# Side-chain swaps in a minibinder against YcnE

The target is the putative monooxygenase YcnE from Alphaproteobacteria.

Target sequence: MLIVTGTVEVSVEGVEKAAKAAQEMVAETVKEPGCLIYEFSQILGHANRFRVYEEWQDQAALEAHFSAPHMAAFQAVLGEVGVTSSDIYRVAGGEKQPLR

Starting binder sequence: DEEEEEEEEYIEKFIEALEEFIEEFDEELLEEQIENLLKKLKKLKKKSKLLEKLYNFVKFEIDLILAKFEDPAAKMKDVIQMLIDIIKKIVKKR

Folding the sequences together gives this model.
């Protein structure tokens, strides 16, 4: 199981378009084989900063995700509105454990 | 007008750098080729806000592939071609 998470900031004027595109991206991504979780959240107090949180069954599922048509569509919107900063990384090796 | 024509020349150089990356692509030299590409694009980003936006976008996408793929070289050429196609559409909308 792989976790991919981090933040992406977009231009202030592009926030509404980016948020709409992110909703469409989520709707299609959750249908992908091997997608366990795929979520975008706006950061409180930073409307143009989003956190993505993804869980993938394995590396193959994650790599297939980058070939999906909805990925290309989402990337086109990001190019248009502008990514002003990003910090996205993966976490491999480990399991989720309940606190209790 | 004169600023727009000068910007278009730099945009053409930006796209040419990406096309040259694809034409000269060599899986064994991936890291070196990426470094050289980003250096060229980083110089161009200073010419306008549009070029800075395109640079940030290209760097963002390259970093994603390098971080997420076990064999980035197998995918990088296709990703750069996709970026060229997106950038050309962005420029045409202007």
């Amino acid at each position: 199981m792989l976790i991919v998470t981090g933040t992406v900031e977009v231009s202030v004027e592009g926030v509404e378009k980016a948020a709409k595109a992110a909703q469409e991206m989520v709707a299609e991504t959750v249908k992908e084989p091997g997608c366990l979780i795929y979520e975008f959240s706006q950061i409180l107090g930073h409307a143009n900063r989003f956190r993505v949180y993804e869980e993938w069954q394995d590396q193959a599922a994650l790599e297939a995700h980058f070939s999906a048509p909805h990925m290309a569509a989402f990337q086109a919107v990001l190019g248009e509105v502008g990514v002003t900063s990003s910090d996205i990384y993966r976490v491999a090796g480990g399991e989720k454990q309940p606190l209790r | 007008d004169e600023e727009e024509e000068e910007e278009e020349e730099y945009i053409e150089k930006f796209i040419e750098a990406l096309e040259e990356f694809i034409e000269e692509f060599d899986e064994e030299l991936l890291e070196e080729q990426i470094e050289n590409l980003l250096k060229k694009l980083k110089k161009l980003k200073k010419k306008s806000k549009l070029l800075e936006k395109l640079y940030n976008f290209v760097k963002f996408e390259i970093d994603l592939i390098l971080a997420k793929f076990e064999d980035p070289a197998a995918k990088m050429k296709d990703v750069i071609q996709m970026l060229i196609d997106i950038i050309k559409k962005i420029v045409k909308k202007r």

All structures and changes in binding described here come from computation, not measurement.

1. Q: What is your best estimate of how the binder swaps F60->N and E61->I affect binding? A: They weaken it greatly, by this estimate, so the starting design remains the parent. There, F60 lies against target V8, L78, V83, S86 and I88, while E61 hydrogen-bonds to target Q75. The variant cannot be placed reliably, but small, polar asparagine probably suits that largely greasy patch poorly, and isoleucine's side chain cannot hydrogen-bond.

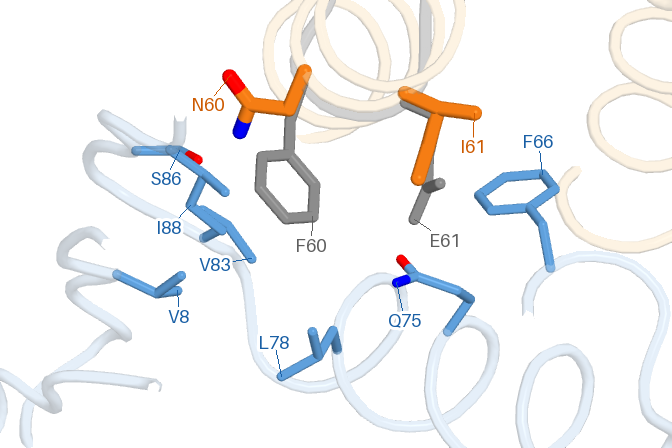
F60->N and E61->I near target V8, Q75, L78, V83 and I88, with old side chains gray, new ones orange and target residues blue. These views use one predicted model apiece and draw its polar contacts as dashes; only those that persist from model to model count as bonds in the text.

2. Q: Do E61->D, L64->P and K68->N compromise binding? A: Yes, predicted binding is compromised. D61 keeps the hydrogen bond to target Q75, but P64 touches target F66 instead of I88. N68 hydrogen-bonds to target R90 while giving up the salt bridge to target E54 and contact with V4 and F66. Proline may also distort the binder's third helix.

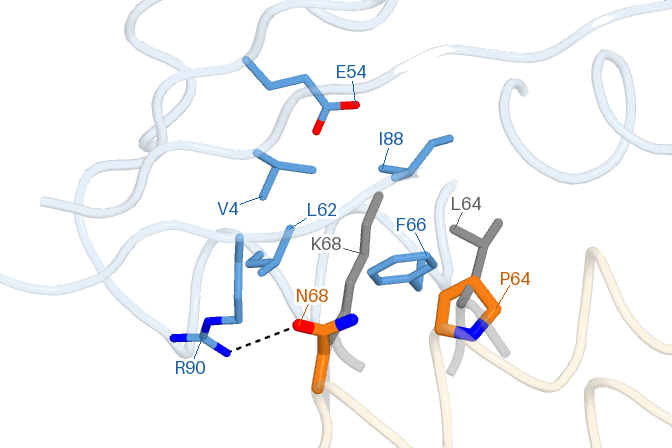
K68->N and L64->P beside target V4, E54, L62, F66, I88 and R90.

3. Q: How would you characterise the impact of F57->H and A67->V on the bound state? A: The modelled bound state is strongly destabilised. In the parent's third helix, F57 rests on target Q75, L78 and G79, while A67 only grazes target R90. No dependable arrangement emerges for the variant, so either the more polar histidine or the helix-disfavouring valine could be responsible.

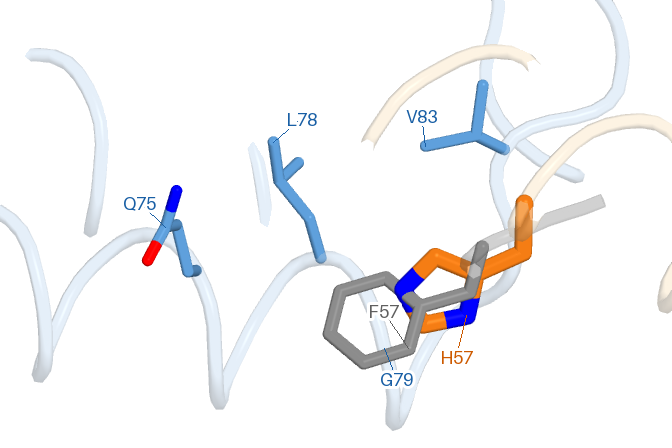
F57->H with target Q75, L78, G79 and V83.

4. Q: Is the variant with F69->N and I90->W predicted to be the better binder? A: No, predicted far worse. The parent's loop residue F69 leans on target E63 and F66, and I90, in the fourth helix, meets target G79 and E80. The variant's position is uncertain. Asparagine removes a broad nonpolar face, and tryptophan may be too bulky so near the target helix.

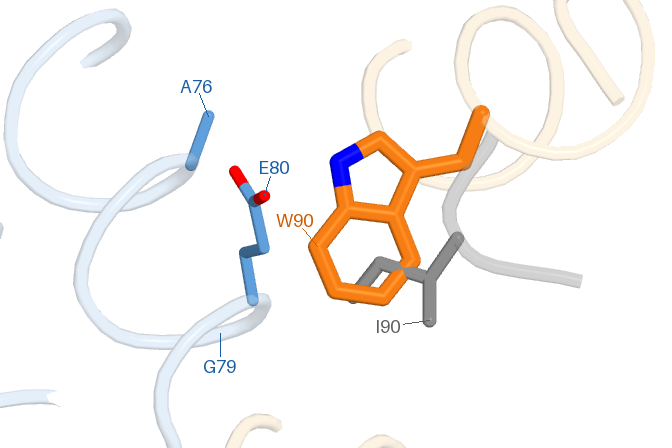
I90->W opposite target A76, G79 and E80.

5. Q: Would you estimate that I65->L, K68->Y and M82->F strengthen, weaken or preserve binding? A: They strengthen it, by this estimate, and all three enter the new parent. Y68 replaces the salt bridge to target E54 with a hydrogen bond, keeps target V4, L62 and F66, and adds H65 and M71. Its hydroxyl-tipped ring plausibly suits a greasy site containing an acid. L65 still touches target F66, and F82, in the fourth helix, reaches target A72 as well as Q75. Elsewhere, binder N56 gains a hydrogen bond to the backbone of target V83, and binder V79 meets target F66. No single swap can take the credit.

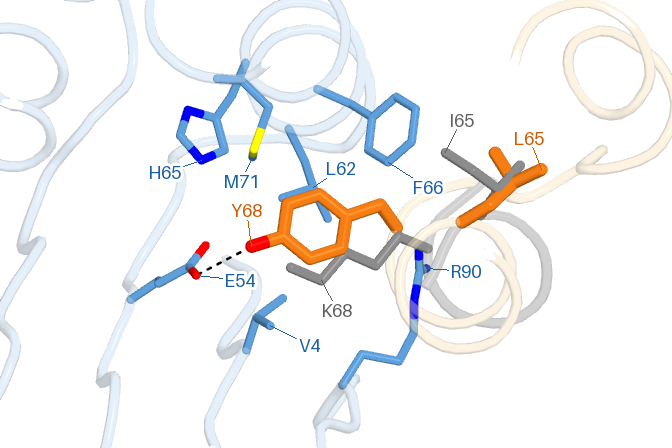
K68->Y and I65->L among target V4, E54, L62, H65, F66 and M71.

6. Q: Tell me if I11->E, L64->F and L65->F compromise binding. A: Yes, severely, in the prediction. Positions 64 and 65 both stay on target F66, but 64 trades target I88 for M71. The neighbouring rings may crowd each other. Position 11, in the first helix, makes no lasting target contact, though a charge there could upset the binder's fold.

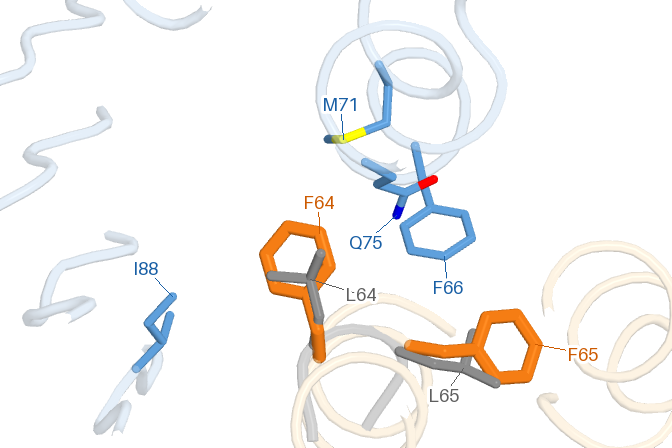
L64->F and L65->F near target F66, M71, Q75 and I88.

7. Q: What do F60->Q and A67->P do to the bound state? A: It is predicted to be greatly destabilised, with no trustworthy placement of the binder. The parent's F60 covers the patch around target L78 and V83, and the A67 backbone hydrogen-bonds to target R90. A polar residue at 60 again accompanies a large loss, although proline could do its own damage to the helix.

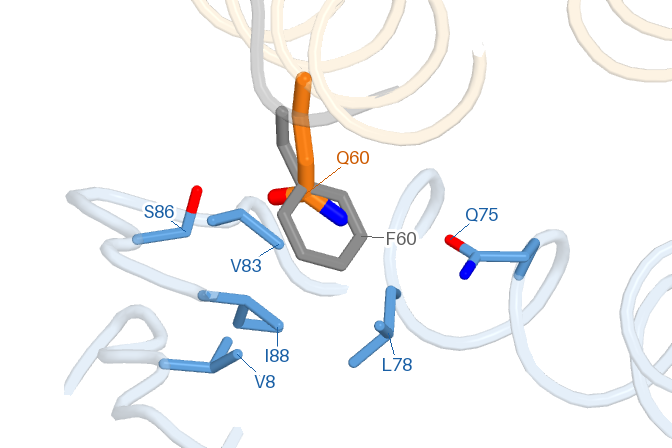
F60->Q facing target V8, L78, V83, S86 and I88.

8. Q: Is the variant with F14->M and V58->A predicted to bind better than its parent? A: Yes, predicted better, and both swaps are carried forward. Neither position, in the first and third helices respectively, holds a target contact before or after. Binder K75 regains a hydrogen bond to target S67, while F60 loses target V8 and I88, and A67 loses its bond to target R90. These contacts do not explain the gain; altered packing within the binder might.

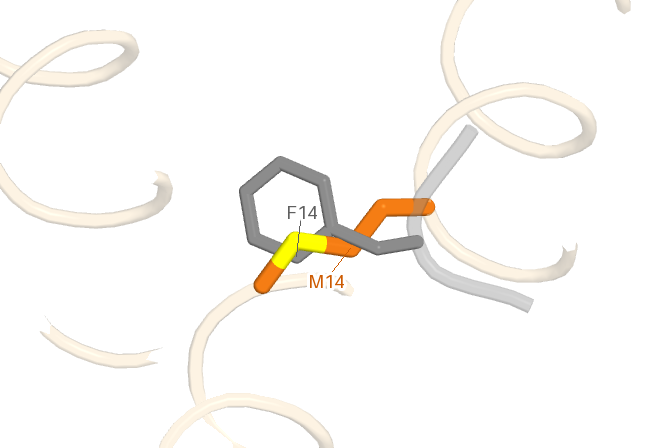
F14->M, with no target residue close enough to draw.

9. Q: What is your estimate for binding after E61->M, D85->K and K93->S? A: It is roughly preserved, by this estimate, and the parent stays. M61 touches target Q75 without the hydrogen bond, S93 drops the salt bridge to target E80, and position 85 remains off the interface. Those polar links seem dispensable here, though a restored bond from the A67 backbone to target R90 may compensate.

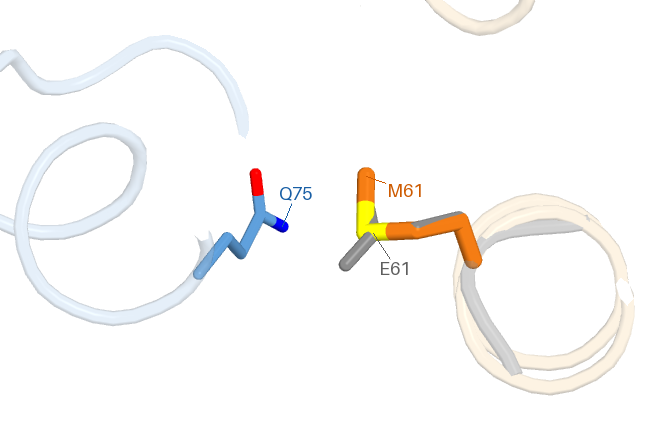
E61->M beside target Q75.

10. Q: Is binding compromised by L30->V, L54->F and F69->M? A: Yes, it is predicted to weaken. M69 keeps the ring's partners, target E63 and F66, and neither 30 nor 54 engages the target. Binder N56 gains contact with target V83 and T84, but L64 leaves target F66 and I88, and Y68 loses a backbone hydrogen bond to target R90. Changes within the binder may shift its third helix.

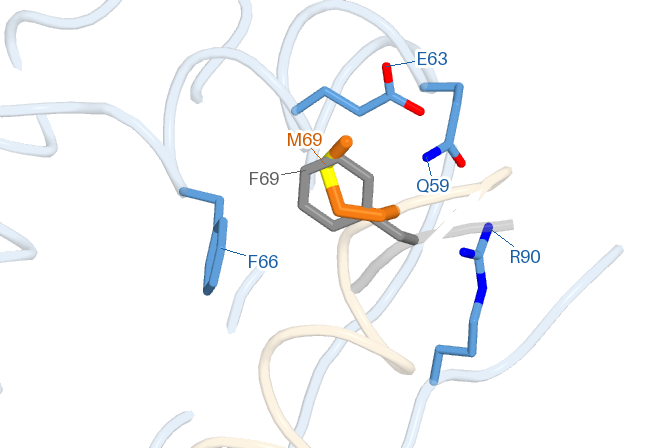
F69->M with target Q59, E63, F66 and R90.

11. Q: How would you characterise the bound state with just E61->M and F69->M? A: It is destabilised in the model. Both methionines keep the old packing partners, but the hydrogen bond to target Q75 goes, as do those from Y68 to target R90 and K75 to target S67. Binder E70 also comes near target E63, where the like charges may repel.

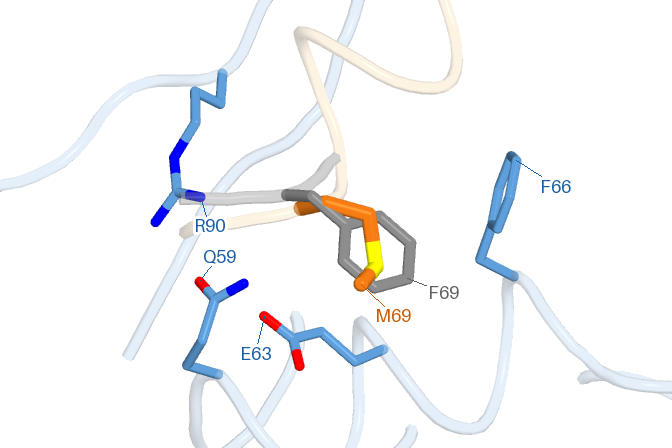
F69->M near target Q59, E63, F66 and R90.

12. Q: Is the variant with D1->S, K39->R and F69->M predicted to be the better binder? A: No, predicted comparable, so it is not kept. Positions 1 and 39 are off the interface, and M69 still meets target E63 and F66. The lost bonds to target R90 and S67 and the close like charges all recur, so these alone do not explain variant 11. Methionine at 69 appears tolerable in some combinations.

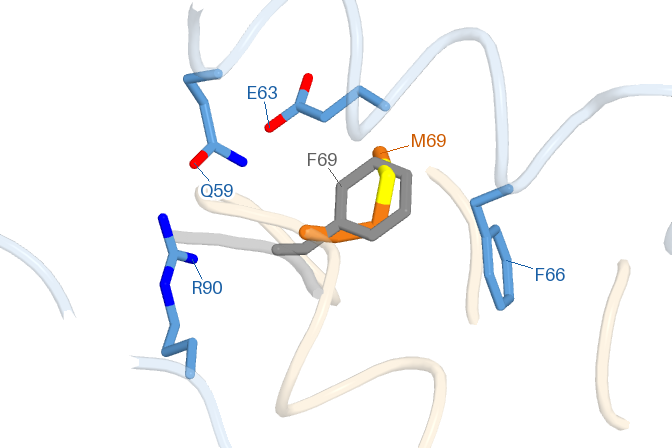
F69->M alongside target Q59, E63, F66 and R90.

13. Q: Do you expect F57->L, A67->D and F69->N to strengthen, weaken or preserve binding? A: They weaken it, by this estimate. L57 keeps target G79 but loses Q75 and L78, while N69 keeps target E63 but loses F66. The D67 backbone bonds to target R90 as the Y68 backbone lets go, and L64 slips off target F66 and I88. Reduced nonpolar coverage is a likely cause.

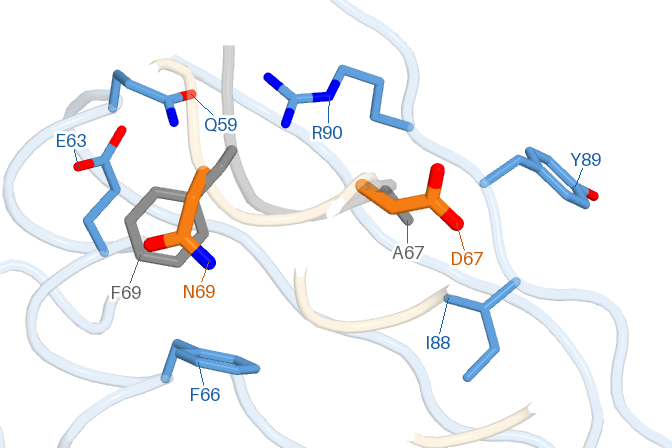
F69->N and A67->D near target E63, F66, I88, Y89 and R90.

14. Q: Tell me if I11->A, F69->P and V91->A compromise binding. A: Yes, computed binding suffers. P69 retains target F66 but not E63, and binder L64 and L65 both lose target F66. Proline may reshape the loop, while the smaller side chains at 11 and 91, both off the interface, may loosen the fold.

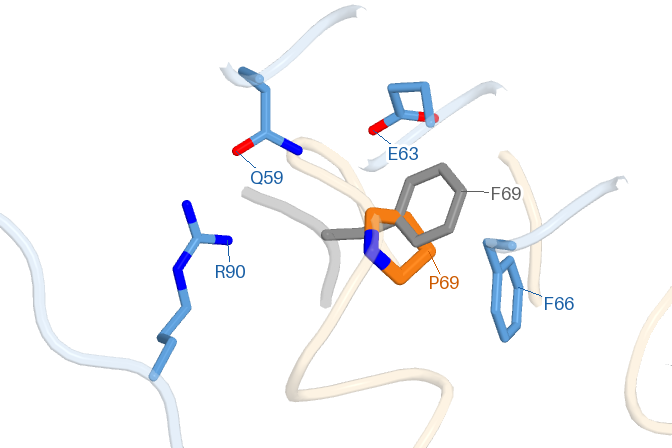
F69->P with target Q59, E63, F66 and R90.

15. Q: How do F57->S, A67->W and K75->L affect the bound state? A: The predicted bound state is heavily destabilised, and its geometry is unresolved. Serine removes the ring that covers target Q75, L78 and G79, and leucine cannot reproduce lysine's hydrogen bond to target S67. Tryptophan may not fit where alanine just brushes target I88, Y89 and R90.

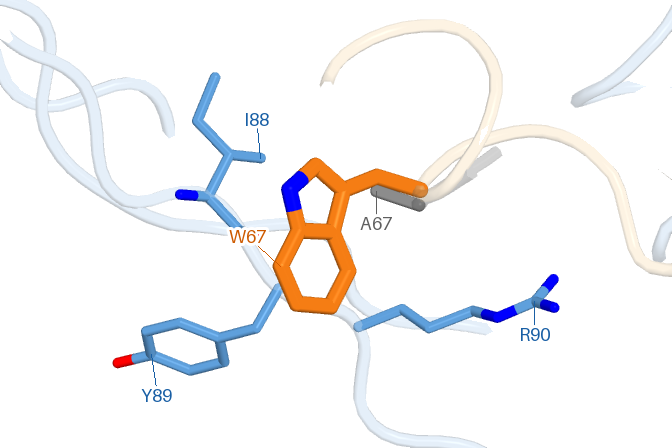
A67->W beside target I88, Y89 and R90.

16. Q: Is the variant with Y68->R, F82->A and I86->V predicted to bind better? A: No, predicted far worse, with no convincing bound arrangement. In the parent, Y68 fills the site around target E54 and F66, F82 covers target A72 and Q75, and I86 touches target A76. Since the starting design accommodates lysine at 68, positive charge alone is an unlikely explanation; losing packing at several positions is more plausible.

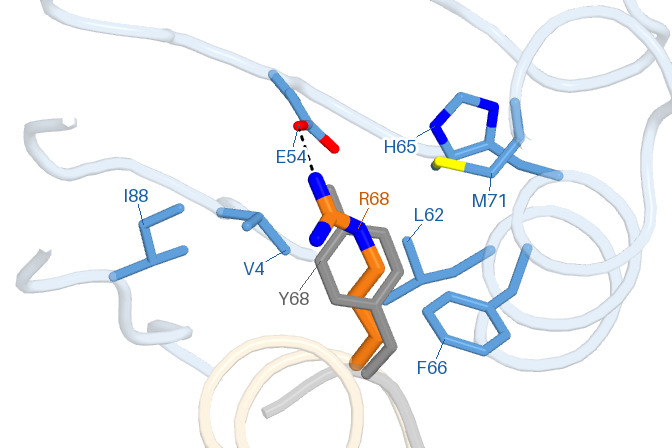
Y68->R among target V4, E54, L62, H65, F66 and M71.

17. Q: Could you estimate what L54->F and E61->M do to binding? A: They weaken it greatly, by this estimate. M61 again touches target Q75 without a hydrogen bond. Position 54 stays off the interface, yet binder F82, I86 and I90 lose target A72, A76 and G79 respectively. As variant 9 tolerates M61, extra bulk at 54 may be displacing the fourth helix, though no variant isolates that swap.

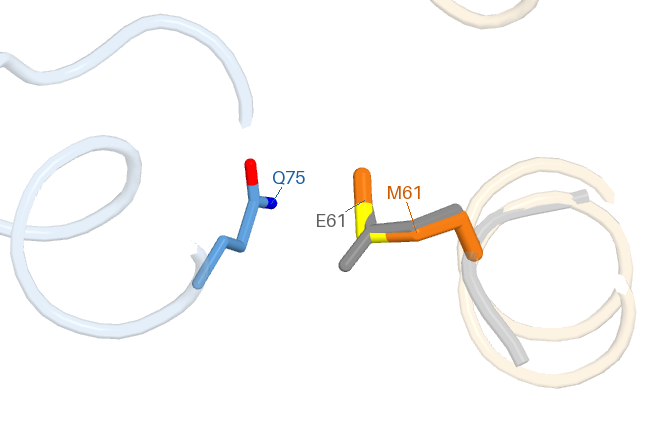
E61->M next to target Q75.

18. Q: Do L64->S and K93->R compromise binding? A: Yes, binding is expected to weaken. R93 preserves the salt bridge to target E80, whereas S64 only skims target F66 and no longer reaches I88. Hydrogen bonds to target R90 and S67 also disappear. The loss of leucine's nonpolar bulk is the likelier cause.

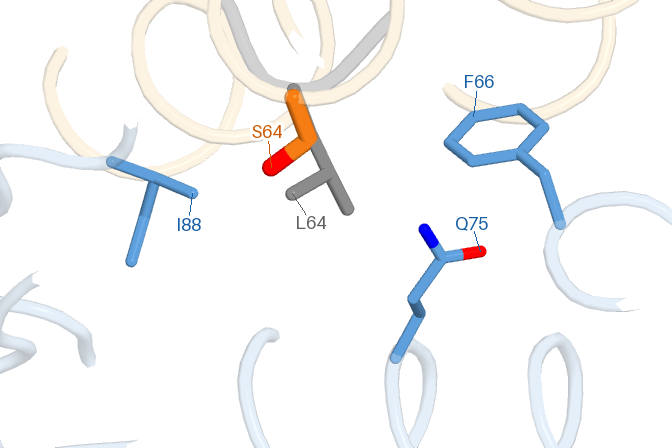
L64->S near target F66, Q75 and I88.

The best design overall is variant 8, which carries I65->L, K68->Y, M82->F, F14->M and V58->A. It is predicted to bind far better than the starting design, with a confidently modelled interface.

Final binder sequence: DEEEEEEEEYIEKMIEALEEFIEEFDEELLEEQIENLLKKLKKLKKKSKLLEKLYNFAKFEIDLLLAYFEDPAAKMKDVIQFLIDIIKKIVKKR

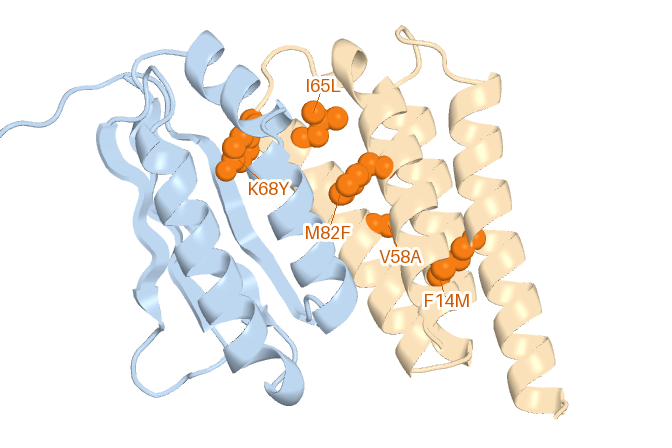
The whole final complex, with the target pale blue, the binder pale orange and side chains that differ from the start as orange spheres.

Against this target, the predictions favour a largely nonpolar face along the binder's third helix. Phenylalanines at 57 and 60 cover the region around target L78 and V83, and leucines at 64 and 65 rest on target F66. Tyrosine at 68 packs among target V4, L62, H65, F66 and M71 while hydrogen-bonding to E54. Loop position 69 suits phenylalanine, with methionine sometimes tolerated. From the fourth helix, F82, I86 and I90 supply nonpolar bulk along the target helix from A72 to E80.

Binder E61, K75 and K93 add polar links to target Q75, S67 and E80, though each link can be lost in some variant with little predicted cost. Away from the interface, the favoured design has the smaller M14 and A58 together.

The predictions disfavour variants with smaller or polar residues at 57 and 60, serine or phenylalanine at 64, asparagine at 69, proline at 64, 67 or 69, or phenylalanine at 54. Each of these appears alongside other swaps, so the preferences at individual positions remain inferences.